The target was Esterase I from Bacteroidota, in a sequence that may represent one domain of the protein. Its site comprised an exposed β-strand with helices and loops on either side. A 63-residue minibinder paired its first strand with that strand, while its first helix and other strands covered the flanks.

Target sequence: MIVNFIEEACKTHKLDAKNVTLLGFSQGCILSLAVALSYPQKIKNVIGLSGYLNKDILKQDFEKQNFTGLNIYVSHGASDQIIPVEWARATAPELQRLHINFVYEEFPVGHGVSPQNFYSFRDWLKSKS

Starting binder: MKKLILFVAPKGYIKPVKKLVKEFKDPDNIFIIKIKDKKGEDKKELLEFLKKEKIDNAKVEDL

This is the structural model for those sequences.
């Protein structure tokens, strides 16, 4: 499980367990969002690219958790023909309902990450230092 | 203390991973790249890239 891996990695490499960022594309985005919402105390930041929030794979009673320390950047290609942009757009209302600090951006591309998208999440991540 | 950036990549999506690791080449960042690759082709390519570019703050792990 990714949480166990994160804990082991932080222990082995003597990393700050309170400063873990997940970065995921497509299926990796779906997984990263699921991990962060299921275990928000283990994750500081998520950069979720070209995916969506799938509530069916979240831990039971995830809504009862404290999300205060979690920061989420999500983005999507407006013409994505692999994952419909409407599924990504539905992510923002759920994050808002849970009072999660987030940014949502769309770029005029398909299923991918443009240079503008890259610089946007790069700068966003630097602002979370 | 150094920060963990855990990149979760689908199979065949290593070109953006290479770009990310090269762009965020900061000694305070430790990258761990979890890749879904049963045959190890993506892992081998990433390890060769890291060696060629002399990048020592990134590790490649199986997902």
């Amino acid at each position: 499980m990714i949480v166990n891996f994160i804990e082991e990695a932080c222990k082995t490499h003597k990393l700050d367990a309170k400063n873990v960022t997940l970065l995921g594309f497509s299926q990796g985005c779906i997984l990263s969002l699921a991990v962060a919402l299921s275990y928000p105390q283990k994750i500081k930041n998520v950069i979720g690219l070209s995916g969506y929030l799938n509530k069916d794979i979240l831990k039971q009673d995830f809504e009862k958790q404290n999300f205060t320390g979690l920061n989420i950047y999500v983005s999507h290609g407006a013409s994505d023909q692999i994952i419909p942009v409407e599924w990504a757009r539905a992510t923002a209302p759920e994050l808002q309902r849970l009072h999660i600090n987030f940014v949502y951006e769309e770029f005029p591309v398909g299923h991918g990450v443009s240079p503008q998208n890259f610089y946007s999440f790069r700068d966003w991540l630097k602002s979370k230092s | 203390m150094k920060k963990l950036i855990l990149f979760v990549a689908p199979k065949g999506y290593i070109k953006p991973v290479k770009k990310l690791v090269k762009e965020f080449k900061d000694p305070d960042n430790i990258f761990i790249i979890k890749i879904k690759d049963k045959k190890g082709e993506d892992k081998k390519e990433l390890l060769e890239f890291l060696k060629k570019e002399k990048i020592d703050n990134a590790k490649v792990e199986d997902l």

All structures and binding effects described here were predicted by computation, and experiments might show something different.

The first round placed L20K in the binder's first helix and left predicted binding about the same. Leucine had touched target Leu23, Phe118 and Phe121; lysine kept both phenylalanines, presumably through its hydrocarbon stem. Binder Phe24 gained target Phe121, while binder Glu23 lost its salt bridge to target Arg122. The starting design remained the current lead.

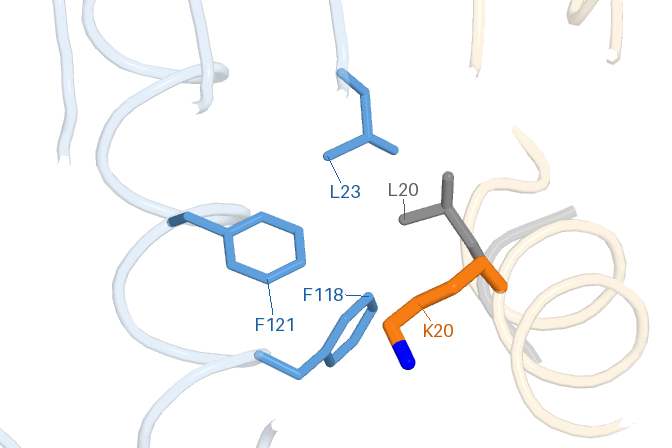
L20K beside target Leu23, Phe118 and Phe121, with the old side chain in gray, the new one in orange and target residues in blue. These views use one predicted model apiece and draw its polar contacts as dashes; only those that persist from model to model count as bonds in the text.

With I30F, in the second strand, the binder was predicted to bind far more tightly. Isoleucine had reached only target Leu15, whereas phenylalanine lay against both His13 and Leu15, suggesting that the broad ring covered this patch better. Binder Pro10 also shifted from target Phe25 to Gln27 and Gly28. This design became the current lead.

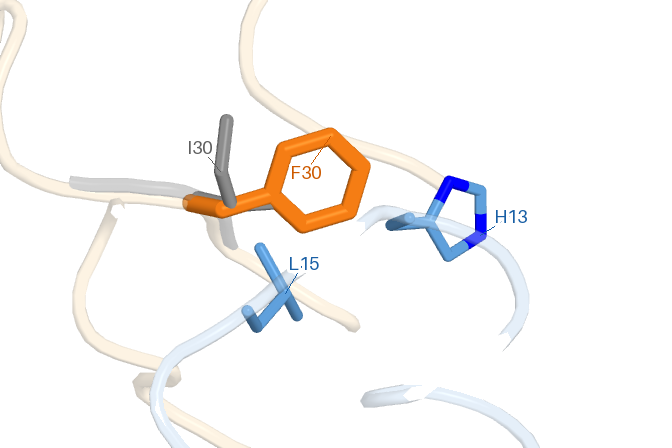
I30F with target His13 and Leu15.

K2N, in the binder's N-terminal loop, was predicted to bind more weakly and was dropped. Both residues made the same backbone hydrogen bond to target Asp16, so the local contacts did not explain the result. Lysine's positive charge may have been useful near that aspartate.

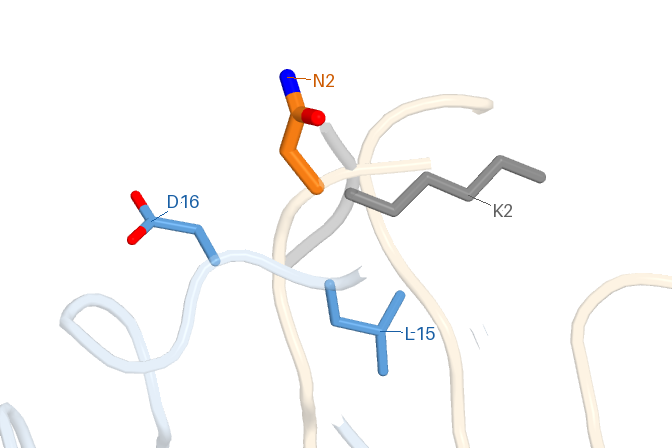
K2N near target Leu15 and Asp16.

Round four paired K2V with L6G, and the variant was expected to bind more weakly than the current lead. Valine added a contact with target Leu15. Glycine, in the first strand, kept the backbone hydrogen bonds but gave up leucine's packing against target Phe5, Ile6 and Leu22. Emptying that hydrophobic space was a plausible cost, although the lysine was removed too.

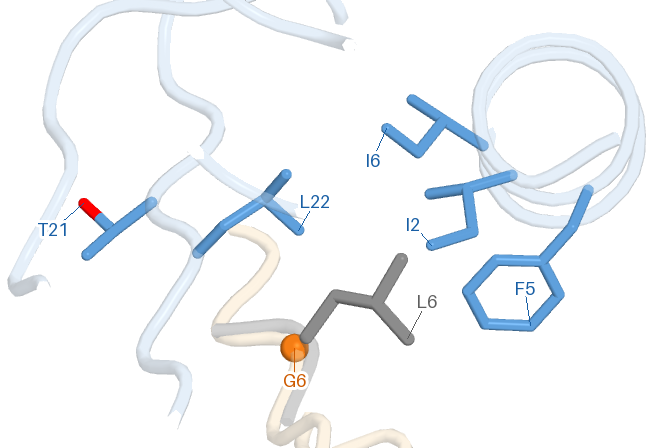
L6G among target Ile2, Phe5, Ile6 and Leu22.

Together, L4T and K11H were predicted to make the design bind far more weakly. In the first strand, threonine still touched target Leu15 and Val20. In the following loop, histidine gained a hydrogen bond to target Gln27, where lysine had held no steady contact. A smaller, polar residue probably suited the hydrophobic patch poorly, but neither mutation was tested alone.

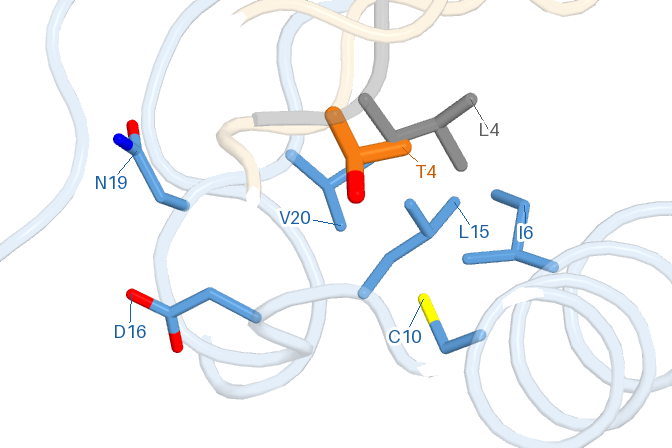
L4T with target Leu15, Asn19 and Val20.

The variant carrying K2E and K59I was predicted to bind more weakly. Glutamate preserved the backbone bond to target Asp16 but brought like charges close together. In the third strand, isoleucine only grazed target His13, against which lysine had rested. Either change could have contributed.

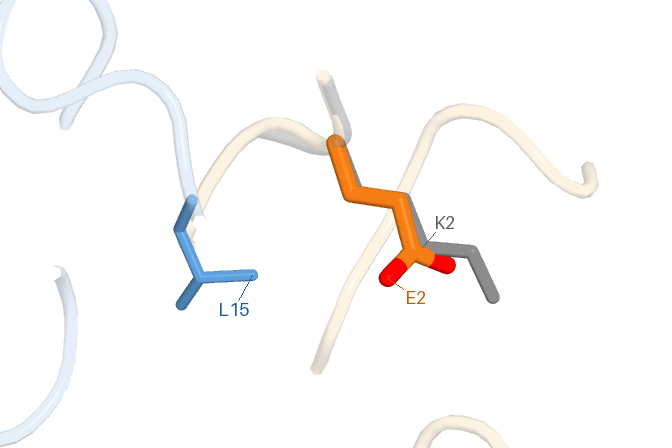
K2E beside target Leu15.

Round seven combined F24H and F30W, giving a design modelled to bind far more weakly. On the binder's first helix, Phe24 had spanned target Arg122, Leu125 and Lys126, and the smaller, more polar histidine retained only Arg122. Tryptophan kept target His13 and Leu15, finding no new partner for its extra bulk. The two effects could not be separated.

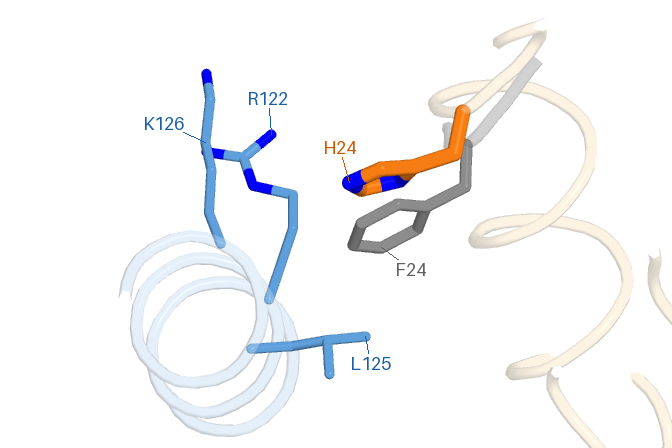
F24H facing target Arg122, Leu125 and Lys126.

When K3T accompanied F30W, the binder was predicted to bind far more weakly. Threonine, early in the first strand, traded lysine's hydrogen bond to target Ser129 for one to Asn19. Tryptophan again touched target His13 and Leu15, but binder Met1 lost target Leu15 and binder Leu6 lost target Phe5. The larger ring may have disturbed its neighbours, though K3T could share the blame.

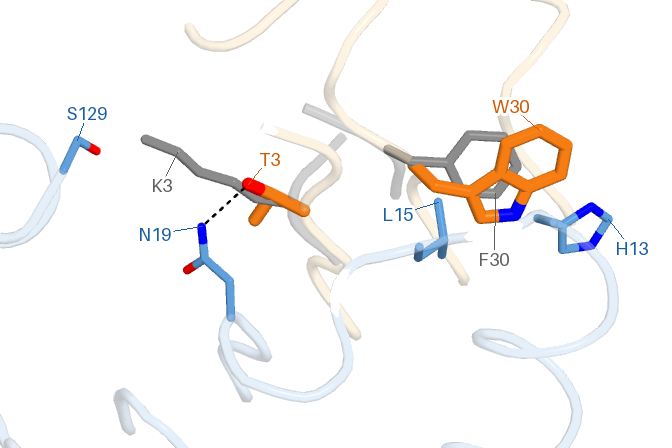
F30W and K3T with target His13, Leu15, Asn19 and Ser129.

L6I with K11Y made little difference to predicted binding and was not kept. Isoleucine reproduced leucine's contacts with target Phe5, Ile6 and Leu22, as might be expected of a similarly sized hydrophobic residue. Tyrosine reached target Gln27 without evident benefit.

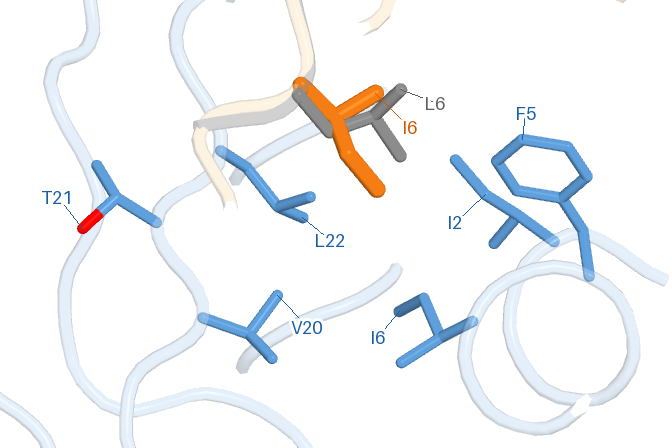
L6I among target Phe5, Ile6, Thr21 and Leu22.

In round ten, F30T alone was predicted to bind far more weakly. Threonine held on to target Leu15 but lost His13, and binder Pro10 left target Gln27 and Gly28. Read alongside I30F, this supported the idea that binder position 30 needed a ring spanning both His13 and Leu15 of the target.

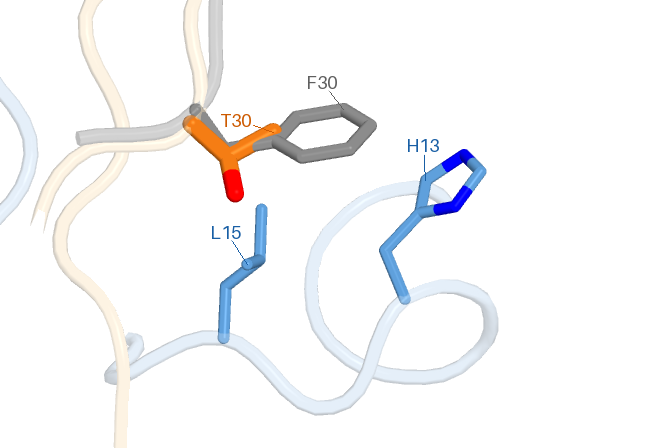
F30T beside target His13 and Leu15.

A design with K3T and F24V was expected to bind far more weakly. Threonine lost the hydrogen bond to target Ser129, and the short valine reached target Arg122 but not Leu125 or Lys126. Both mutations thus removed contacts with the target's C-terminal end, which may explain the size of the drop.

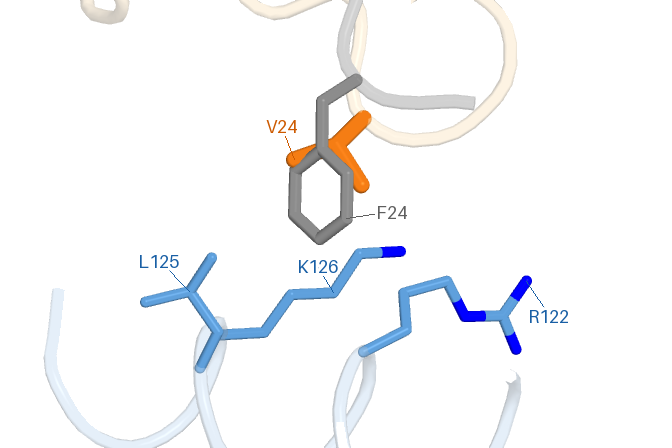
F24V with target Arg122, Leu125 and Lys126.

Next came E23I and F30G, which together were predicted to bind far more weakly. On the first helix, isoleucine touched target Phe118 and Arg122 but could not replace glutamate's salt bridge. Glycine lost target His13 and scarcely met Leu15. Given F30T, removal of the ring was a likely contributor.

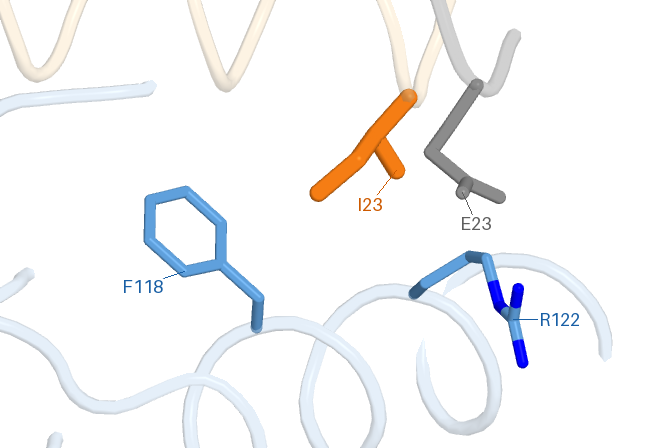
E23I near target Phe118 and Arg122.

Round thirteen introduced F7I and V8L in the first strand, and the design was predicted to bind more tightly. Binder position 7 moved its packing from target Leu23 to Phe25. Leucine kept valine's backbone bond to target Leu23, added one to Phe25, and reached Gly28 and Leu31. Binder Tyr13 also gained target Ser26 and a hydrogen bond to His111. Longer strand pairing and fuller packing probably helped, and both mutations joined Phe30 in the current lead.

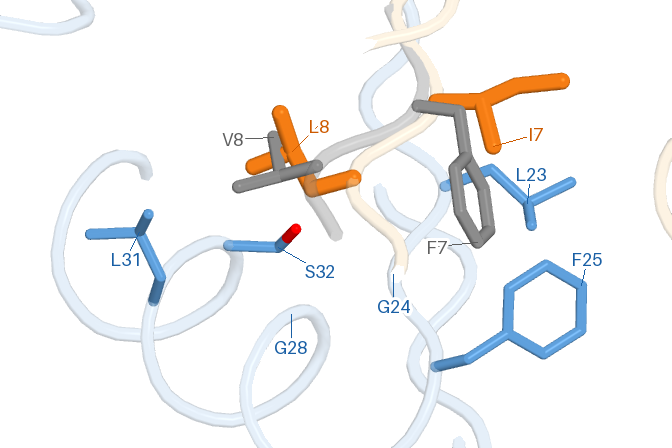
F7I and V8L with target Leu23, Phe25, Gly28 and Leu31.

Against that lead, L4Y with P10M was modelled to bind more weakly. Tyrosine added target Ile6, Ala9 and Cys10 to leucine's contacts, while methionine, in the loop, touched target Gln27 instead of Phe25. Binder Ile7 lost its packing on target Phe25, and binder Leu8 its backbone bond there. Loosening this end of the strand may have outweighed the additions at the other.

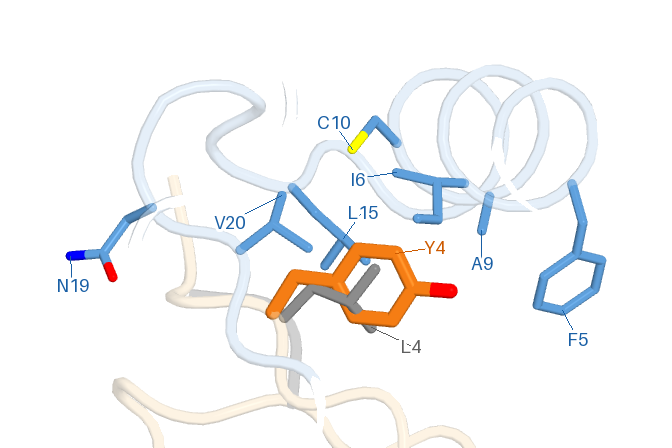
L4Y among target Ile6, Ala9, Cys10, Leu15 and Val20.

F24I and K52E left predicted binding essentially unchanged, and the current lead stood. Isoleucine only brushed target Arg122 and Leu125, and position 52, in the binder's second helix, had no steady target contact in either form. The contacts did not explain this tolerance, which cautioned against blaming the earlier losses solely on removal of binder Phe24.

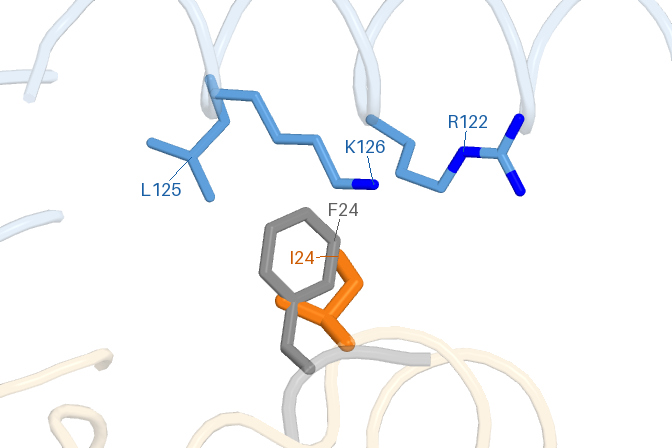
F24I beside target Arg122, Leu125 and Lys126.

With Y13F and L20F, the binder was predicted to bind more tightly. Leucine at position 20 had been touching target Leu23 and Phe118, and phenylalanine extended this to Phe121 and Leu125. In the loop, binder Phe13 kept target Phe25 and Ser26 but lost the hydrogen bond to His111. Binder Glu23 gained a salt bridge to target Lys126. Better filling of the hydrophobic space between the target's strand and helix was a plausible cause, though only the pair was tested. Both entered the current lead.

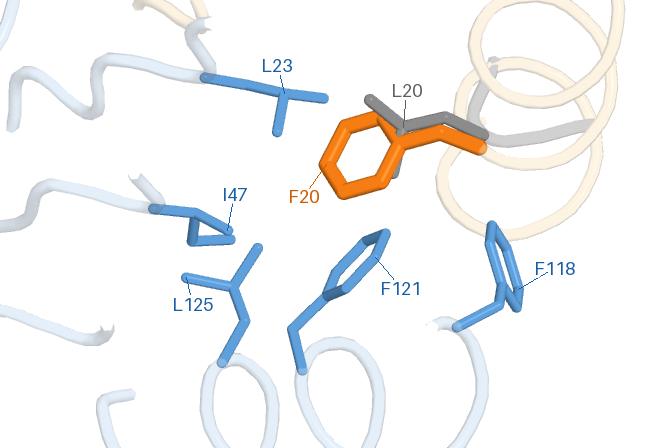
L20F among target Leu23, Ile47, Phe118, Phe121 and Leu125.

Round seventeen put P16D and V17I in the first helix, with no appreciable change in predicted binding. Aspartate met target Phe25 and Val113 as proline had, and isoleucine, like valine, met Phe25. The unchanged partners were consistent with the result, and neither mutation was retained.

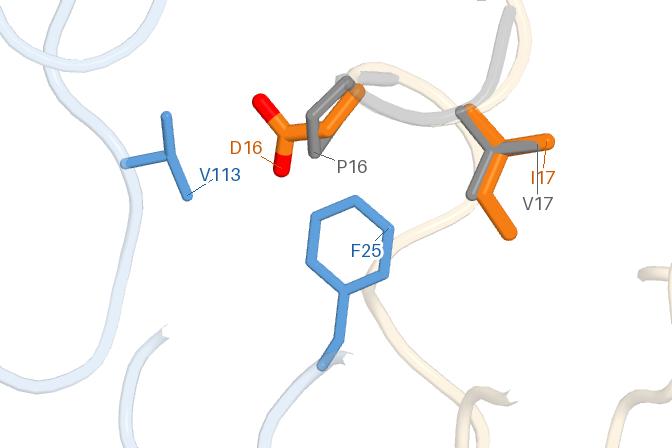
P16D and V17I with target Phe25 and Val113.

L4M with K19R was predicted to bind about as tightly as the current lead. Methionine kept target Leu15 and Val20 and added Ile6. On the first helix, arginine kept target Phe118 and added packing and a hydrogen bond to Tyr119. These extra contacts brought no clear advantage, and the pair was set aside.

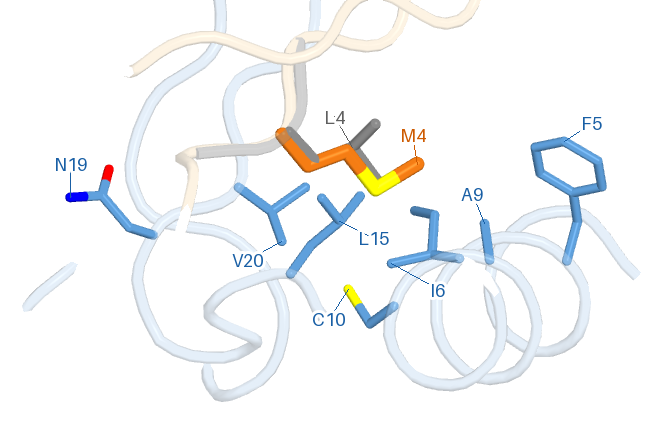
L4M among target Ile6, Leu15 and Val20.

The best design overall carried F7I, V8L, Y13F, L20F and I30F. It was predicted to bind far more tightly than the start, with a confidently modelled interface.

Final binder: MKKLILILAPKGFIKPVKKFVKEFKDPDNFFIIKIKDKKGEDKKELLEFLKKEKIDNAKVEDL

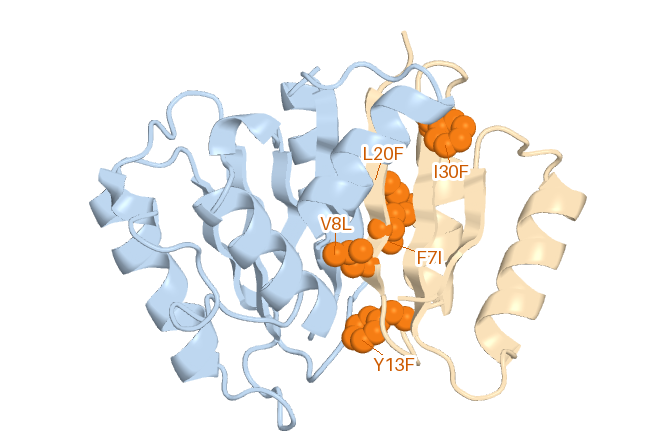
The final complex, with the target in pale blue, the binder in pale orange and side chains that differ from the start as orange spheres.

The predictions favored a binder whose first strand paired with the target backbone from Asn19 to Phe25. Along that strand they favored medium-sized hydrophobic side chains: leucine or methionine at position 4, leucine or isoleucine at 6, and Ile7 together with Leu8. The clearest single preference was binder Phe30 across target His13 and Leu15. On the other flank, binder Phe20 against target Leu23, Phe118, Phe121 and Leu125 was favored in combination with binder Phe13, while binder Glu23 offered a charge partner to target Arg122 and Lys126.

The predictions also favored keeping binder Lys2 and avoiding a small residue at position 30. With less certainty, because they came in pairs, they argued against threonine at binder position 3, threonine or tyrosine at 4, glycine at 6, histidine or valine at 24, and tryptophan at 30.